Client: An arginine on one of the target's helices meets both chains of my antibody Fv. The target is a four helix bundle protein from Flavobacteriales.

Target: MKTNIPNSLRYPPIYLKAMEILQLSRHAAYTFVDDLCGLQSDGKEHPGIYFTGDMVQQSVSLGPEILKAEGQTFSEDKRHYAHRVRRLTKLLVATCERIEHSPVQSKDFLQMLKKELKLFKKLQRTWLLTL

Starting Fv: VH: QVQLQESGPGLVKPSQTLSLTCTVSGGSISDFAYTWSWIRQPPGKGLEWIGVIEPGGFTSYSPSLKSRVSISWDTSKNQFSLKLSSVTPADTAVYYCAREDILLFLTGIVYWGQGTMVTVSS VL: QSALTQPPSVSGTPGQSVTISCAGANNDNISSNLVSWYQQLPGTAPKLMIYKASKRPSGIPDRFSGSKSGNTASLTISGLQAEDEADYYCASLNKKMEWVFGTGTKLTVL

The predicted pose of the binder on its target:
């Protein structure tokens, strides 16, 4: 997508928040995997690494589903894709809770991610009213 | 079977803008599972990461190049591009485009283009 | 800011093992746990040999192995062959998730 227009003018606020959530989830995943790899002595990967993969995959999907909703002609179709965004959000919150209960030493990015998810839920409610 | 191919002028004059395009085949540049990057290598020297364009069109750049570099894409042509302004002979290098997993740290950089030599000279 | 430090060159004879080190500064938070290693044959693009310090992608011979100790990652090539003559680079991510490459090592097979 080639443009001179700033992202804040090209995209709805919920999409920009979804991209921030993606970046936070990638940073959280990086620190968790680095910590978990550093703690392992037997050469086997800690199961928590897979939860961080889930976290990032769920975050990756938020943006595209928002754009799909925005791209529909009819409100019924818009709300179909918006429901997918809501489901992904619930999955991502649940995945963050699983990671939080894992023996992970650095949780700063996870706490930031949880705060941004609260803001995202607020934006999602407002966004649904505009569809 | 994703393939990446760099294209652009091999010779650029000092103070001009270096402009390169990477054409992607066997995959989609719009796939949010991947990020798309540029890396360069001056002759006889090491690899230097330039920057990346990520899902949604967001970019990050090496601090040493940030003031002069822009990466963009054209999803209709399945291409992404590098522009480096105000070039000097120090920007002479082989330029590579690459595809990276969104989880950069889990797989490394598997898919590289062939590279294209760009010489900055009068 | 910091580059990953590698020896400028190493050499070995066919059948030997050689080891290439990759060290970062402790304060830069560049992880030795997540180091990648790349082989670059003359005139070609880099090829991924090792990721996550010790994992081999499919198709990479097991004579290429990676390890880590403290702030140092290592690539070991056992059973050295003439075709292994190449430049080798380590790389890892900094805290901003930007790739930092090593200074590079030229491997000569005598």
């Amino acid at each position: 997508m080639k443009t001179n227009i700033p992202n804040s003018l090209r995209y709805p606020p919920i999409y920009l928040k979804a991209m921030e959530i993606l970046q936070l989830s990638r940073h959280a995943a990086y620190t968790f995997v680095d910590d978990l790899c550093g703690l392992q002595s037997d050469g086997k990967e800690h199961p928590g690494i897979y939860f961080t993969g889930d976290m990032v995959q769920q975050s990756v999907s938020l943006g595209p589903e928002i754009l799909k909703a925005e791209g529909q002609t009819f409100s019924e179709d818009k709300r179909h894709y918006a429901h997918r965004v809501r489901r992904l959000t619930k999955l991502l919150v649940a995945t963050c809770e699983r990671i939080e209960h894992s023996p992970v030493q650095s949780k700063d990015f996870l706490q930031m991610l949880k705060k941004e998810l609260k803001l995202f839920k607020k934006l999602q409610r407002t966004w649904l009213l505009t569809l | 079977q994703v393939q990446l191919q760099e294209s652009g002028p091999g010779l650029v004059k000092p103070s001009q803008t270096l402009s390169l395009t990477c054409t992607v085949s066997g995959g989609s540049i719009s796939d949010f599972a991947y990020t798309w990057s540029w890396i360069r290598q001056p002759p006889g020297k090491g690899l230097e990461w330039i920057g990346v364009i990520e899902p949604g069109g967001f970019t990050s750049y090496s601090p040493s190049l940030k003031s002069r570099v822009s990466i963009s894409w054209d999803t209709s042509k399945n291409q992404f591009s590098l522009k480096l302004s105000s070039v000097t002979p120090a920007d002479t290098a082989v330029y590579y485009c690459a595809r990276e997993d969104i989880l950069l740290f889990l797989t490394g950089i598997v898919y590289w283009g062939q590279g294209t030599m760009v010489t900055v000279s009068s | 800011q910091s580059a990953l430090t590698q020896p400028p060159s190493v050499s070995g004879t066919p059948g030997q093992s050689v080891t290439i080190s990759c060290a970062g500064a402790n304060n830069d938070n560049i992880s030795s746990n997540l180091v990648s290693w790349y082989q670059q044959l003359p005139g070609t693009a880099p090829k991924l040999m090792i990721y996550k310090a010790s994992k081999r992608p499919s198709g990479i011979p097991d004579r290429f192995s990676g390890s880590k100790s403290g702030n140092t990652a290592s690539l070991t090539i056992s059973g050295l062959q003439a075709e292994d003559e190449a430049d080798y680079y380590c790389a890892s991510l900094n805290k901003k998730m930007e790739w930092v490459f090593g200074t590079g090592t030229k491997l000569t097979v005598l």

Consultant: That is Arg26, which forms a salt bridge with H:Glu54. H: and L: mark the heavy and light chains, each numbered sequentially; unprefixed residues are the target's. Every structure and binding verdict here is computed, not measured.

Client: H:Ile102 in CDR-H3 rests against Arg26 and Val60, with a backbone hydrogen bond to Arg26. What does tryptophan in its place do to the complex?

Consultant: Weakens it greatly, by prediction. No reliable pose emerges; the indole is probably too bulky.

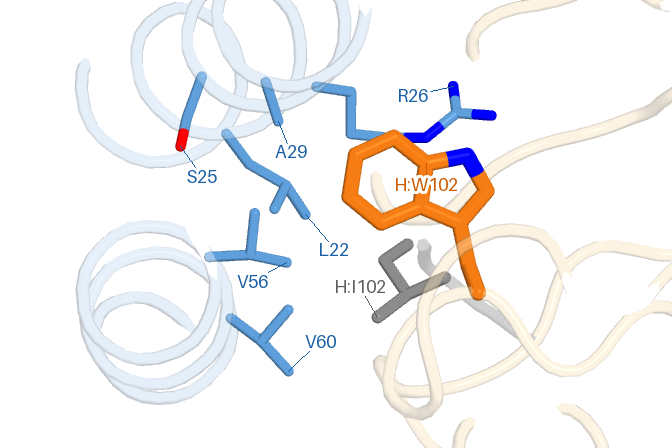
Tryptophan in place of H:Ile102, with the old side chain gray, the new one orange, and target residues, including Arg26 and Val60, blue. Dashes in these pictures mark polar contacts in a single prediction; only those that persist from model to model count as bonds in the text.

Client: L:Leu93 lies against Tyr30 and hydrogen-bonds to it through the backbone. What happens to affinity with methionine there?

Consultant: Predicted affinity holds steady, so the start remains the current lead. Both interactions persist, suggesting another flexible hydrophobic side chain serves equally well.

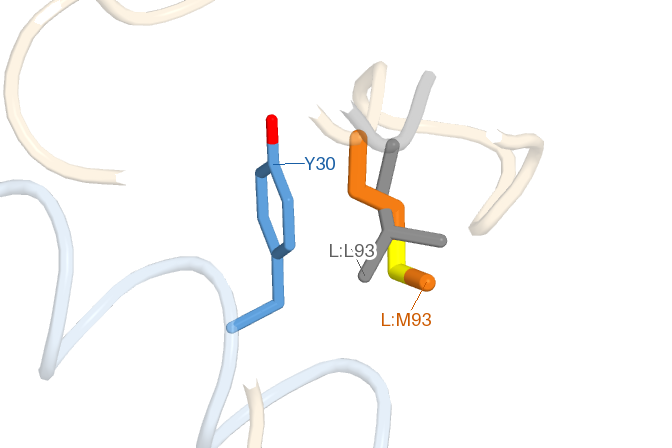
Methionine in place of L:Leu93, beside Tyr30.

Client: Is glutamate in place of L:Leu93 an improvement, together with phenylalanine in place of H:Pro55, which grazes Met19?

Consultant: No, a large predicted step backward, without a dependable pose. Charge against Tyr30 or bulk in CDR-H2 could be responsible.

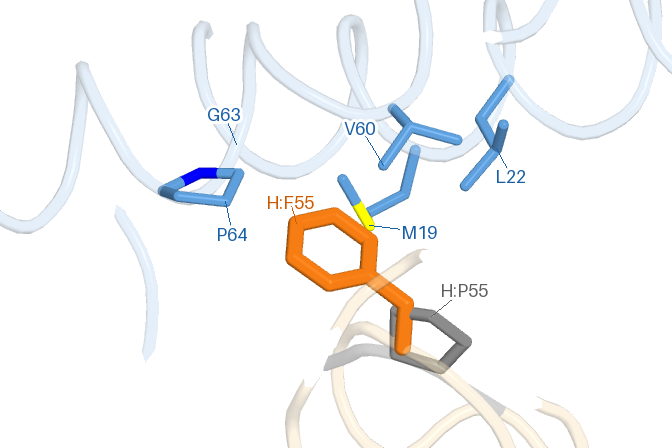
Phenylalanine in place of H:Pro55, overlaid on the earlier pose near Met19 and Leu22.

Client: H:Phe32 contacts Met19 and Pro64; L:Met97 contacts Arg26, His27 and Tyr30. Do tyrosine in place of the first and serine in place of the second impair binding?

Consultant: Yes, severely in the model, and the pose is uncertain. Serine would cover less surface, but this mutant cannot separate the changes.

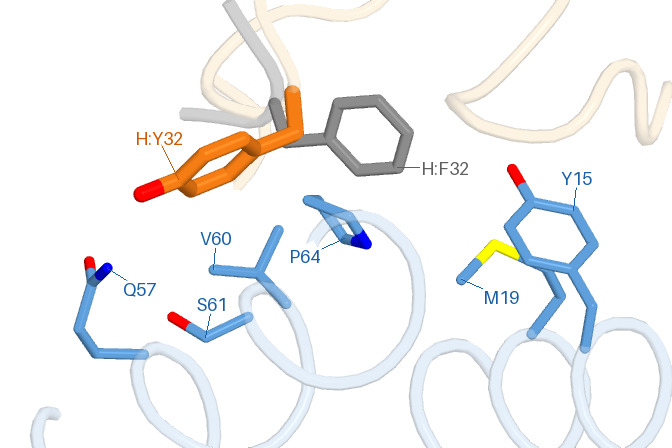
Tyrosine in place of H:Phe32, near Tyr15, Met19 and Pro64.

Client: L:Ser31 hydrogen-bonds to Asp34. What does arginine in its place do to the complex's strength?

Consultant: It is predicted to weaken it sharply. A salt bridge to Asp34 forms, but L:Asn33 loses its hydrogen bonds to that residue and H:Ile102 leaves Val60. The long side chain seems to disrupt more than it adds.

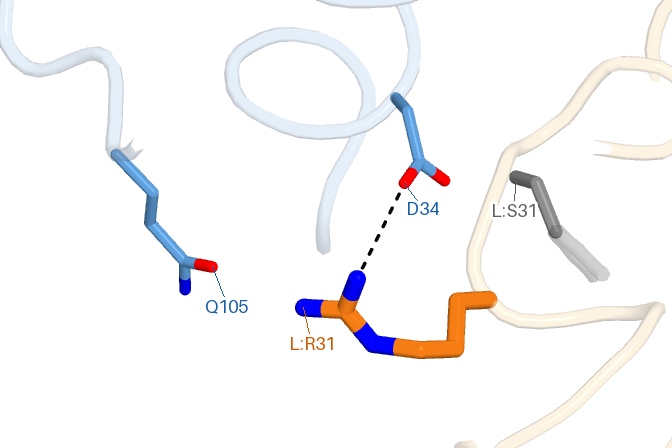
Arginine in place of L:Ser31, near Asp34, with the old binder overlaid on the new pose.

Client: How does affinity respond to valine in place of H:Ile102, the residue against Arg26 and Val60?

Consultant: Computed affinity falls steeply. Valine still touches Arg26 but loses the backbone hydrogen bond and Val60. With tryptophan also costly, this spot appears sensitive to size in both directions.

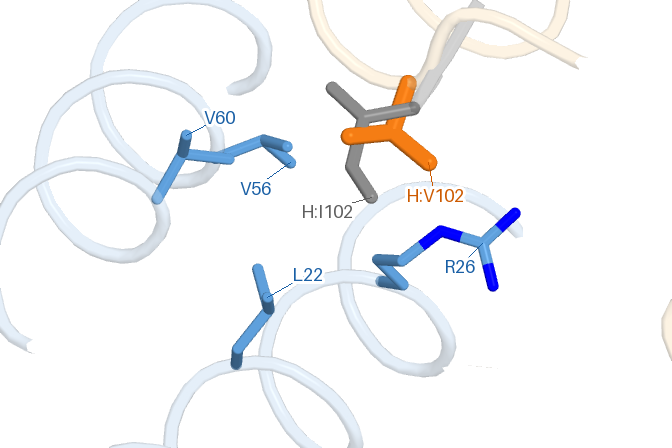
Valine in place of H:Ile102, among Leu22, Arg26, Val56 and Val60.

Client: H:Phe105 covers Ala29, Tyr30 and Val33, while L:Lys96 brushes His27. Do glycine in place of H:Phe105 and tyrosine in place of L:Lys96 improve on the current lead?

Consultant: No, the prediction is a step backward. Neither new residue keeps steady contact, though L:Lys55 gains a salt bridge to Glu45. Lost hydrophobic packing is a plausible cause, but neither change is isolated.

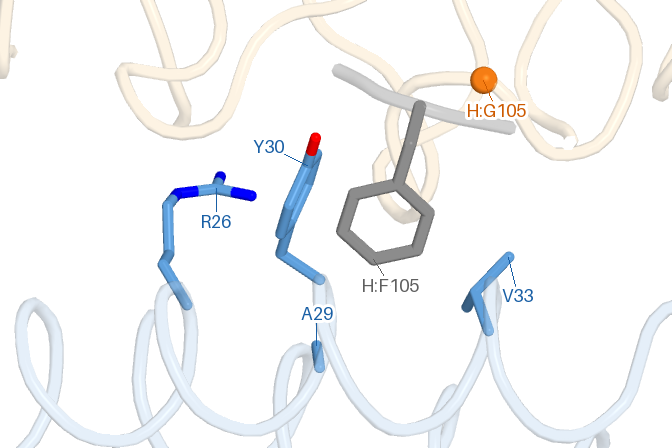
Glycine in place of H:Phe105, near Ala29, Tyr30 and Val33.

Client: Does tyrosine in place of H:Phe32 alone, against Met19 and Pro64, impair binding?

Consultant: Yes, modelled binding is badly impaired. Tyrosine keeps Pro64 but loses Met19, and L:Asn33 loses its hydrogen bond to Asp34's backbone. The added hydroxyl may make the ring too long to settle.

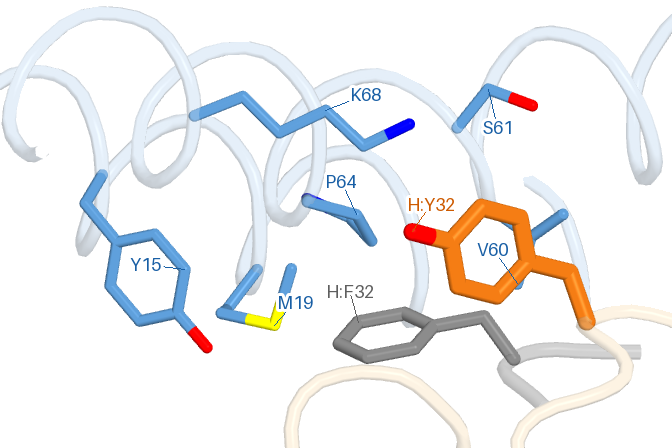
Tyrosine in place of H:Phe32, with Tyr15, Met19 and Pro64.

Client: H:Gly56 just reaches Tyr15, and L:Leu34 sits against Tyr30 and Asp34. What do glutamine in place of H:Gly56 and asparagine in place of L:Leu34 do to the complex?

Consultant: Weaken it markedly, the prediction says, leaving no trustworthy pose. Crowding in CDR-H2 or lost hydrophobic cover on Tyr30 might explain it.

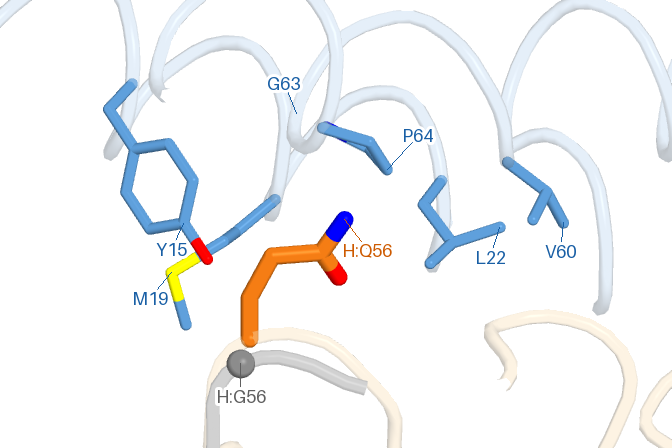
Glutamine in place of H:Gly56, with Tyr15, Met19 and Leu22.

Client: What happens to affinity with only valine in place of that lightly touching H:Gly56?

Consultant: Expected affinity falls. Valine reaches Met19, but H:Ile102 loses Val60. The loop may need glycine's smallness or backbone freedom.

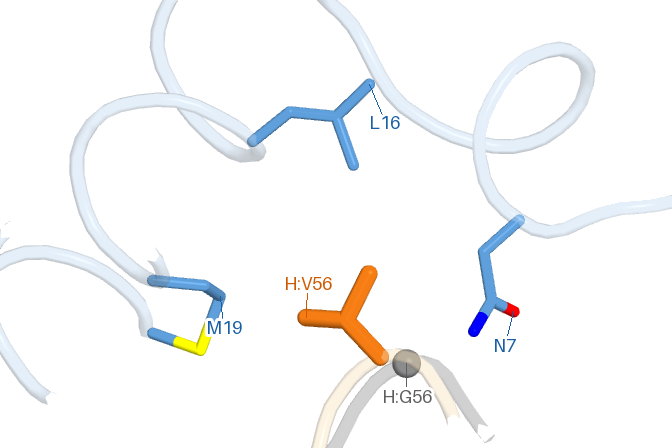
Valine in place of H:Gly56, near Asn7, Leu16 and Met19, with the old binder overlaid on the new pose.

Client: Is histidine in place of H:Phe32, on Met19 and Pro64, an improvement?

Consultant: Yes, a predicted improvement, and it becomes the current lead. Histidine keeps that packing and hydrogen-bonds to Tyr15, while H:Gly56's backbone bonds to Asn7. A compact ring apparently supplies polarity without tyrosine's length.

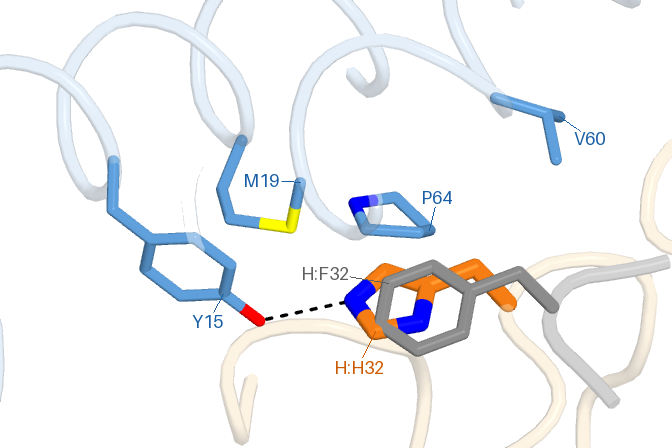
Histidine in place of H:Phe32, beside Tyr15, Met19 and Pro64.

Client: In the current lead, H:Pro55 nestles against Leu22. Does valine in its place impair binding?

Consultant: Yes, computed binding suffers. Valine leaves Leu22 and only skims Tyr15 and Met19, and the light chain's hydrogen bonding to Asp34 is partly lost. Proline's rigidity probably helps shape the loop.

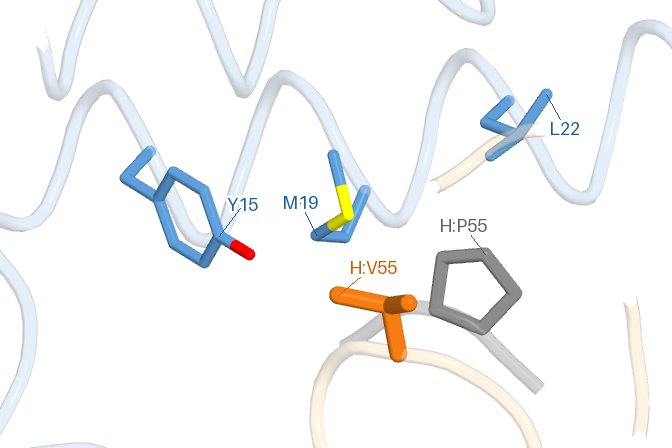
Valine in place of H:Pro55, near Tyr15, Met19 and Leu22.

Client: What does arginine in place of H:His32, the partner of Tyr15, Met19 and Pro64, do to the complex?

Consultant: Weakens it drastically in the prediction, with no convincing pose. A long, charged side chain likely fits poorly where a compact ring sits well.

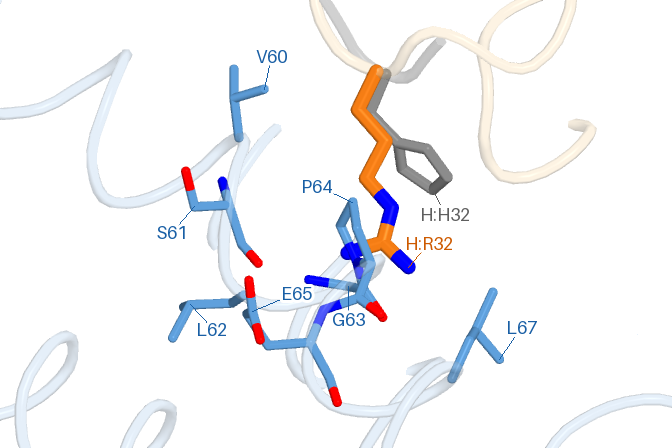
Arginine in place of H:His32, overlaid on the earlier pose near Val60, Pro64 and Leu67.

Client: H:Phe105 lies on Ala29, Tyr30 and Val33, and L:Met97 now touches Arg26 and His27. What happens to affinity with leucine in place of each?

Consultant: Predicted affinity rises, making this mutant the current lead. H:Leu105 packs against Gly53 and Val56 instead, and L:Leu97 adds Tyr30, although H:Ile102 lets go of Leu22 and Val60. The leucines may fit these surfaces more snugly, but neither can take sole credit.

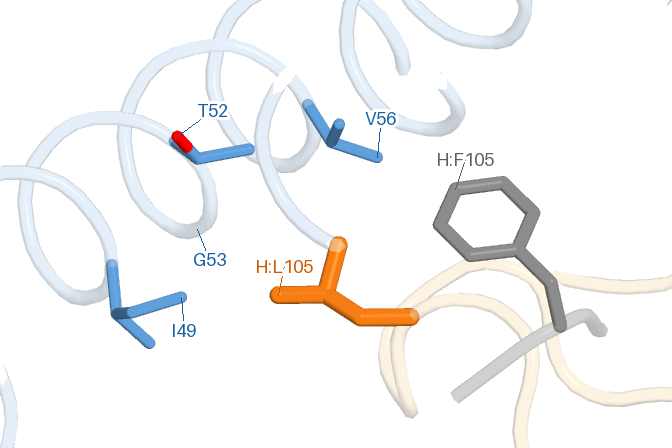
Leucine in place of H:Phe105, near Ile49, Thr52, Gly53 and Val56, with the old binder overlaid on the new pose.

Client: H:Thr35 makes only glancing contact with Arg26. Is tyrosine in its place an improvement?

Consultant: No, a big step backward in predicted binding. Tyrosine packs against Arg26 and hydrogen-bonds to it, but the H:Glu54 salt bridge disappears, as does L:Asn33's bond to Asp34's backbone. The ring seems to displace a better partner.

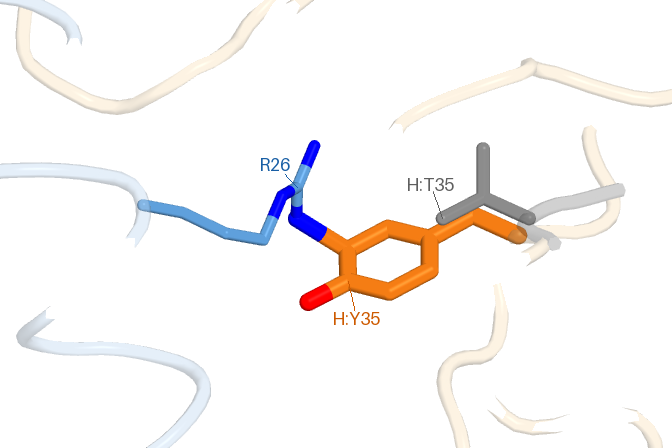
Tyrosine in place of H:Thr35, beside Arg26.

Client: Which design comes out best overall?

Consultant: The one carrying H:His32, H:Leu105 and L:Leu97. It is predicted to bind far better than the start, with a confidently modelled interface.

Final Fv: VH: QVQLQESGPGLVKPSQTLSLTCTVSGGSISDHAYTWSWIRQPPGKGLEWIGVIEPGGFTSYSPSLKSRVSISWDTSKNQFSLKLSSVTPADTAVYYCAREDILLLLTGIVYWGQGTMVTVSS VL: QSALTQPPSVSGTPGQSVTISCAGANNDNISSNLVSWYQQLPGTAPKLMIYKASKRPSGIPDRFSGSKSGNTASLTISGLQAEDEADYYCASLNKKLEWVFGTGTKLTVL

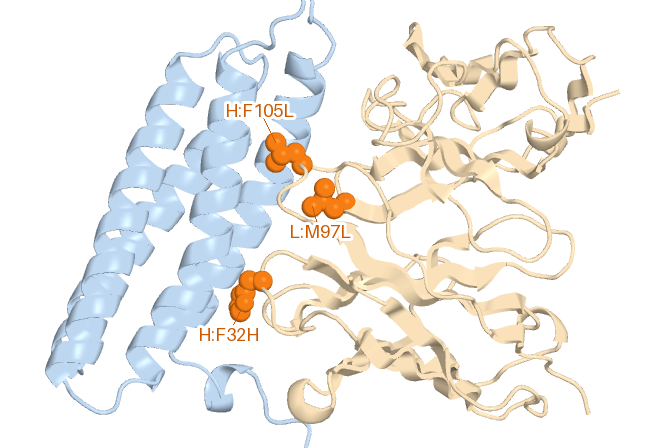
The final complex, with the target pale blue, the binder pale orange, and side chains that differ from the start as orange spheres.

Client: What does this target want from a binder?

Consultant: The predictions favor an acidic partner for Arg26, H:Glu54, with isoleucine alongside at H:102. They favor hydrophobic side chains around Tyr30, here leucines at L:34, L:93, L:97 and H:106, with methionine tolerated at L:93. H:Leu103 and H:Leu105 cover the neighboring helix around Val56.

Near Tyr15, Met19 and Pro64, they favor a compact, hydrogen-bonding ring at H:32, with H:Pro55, H:Gly56 and H:Phe58 retained. Asp34 suits small polar neighbors, L:Ser31 and L:Asn33, while L:Lys55 pairs with Glu45.

They disfavor tyrosine or arginine at H:32, resizing H:Ile102, and bulky additions at H:35 or L:31, where a new bond comes at the expense of existing ones.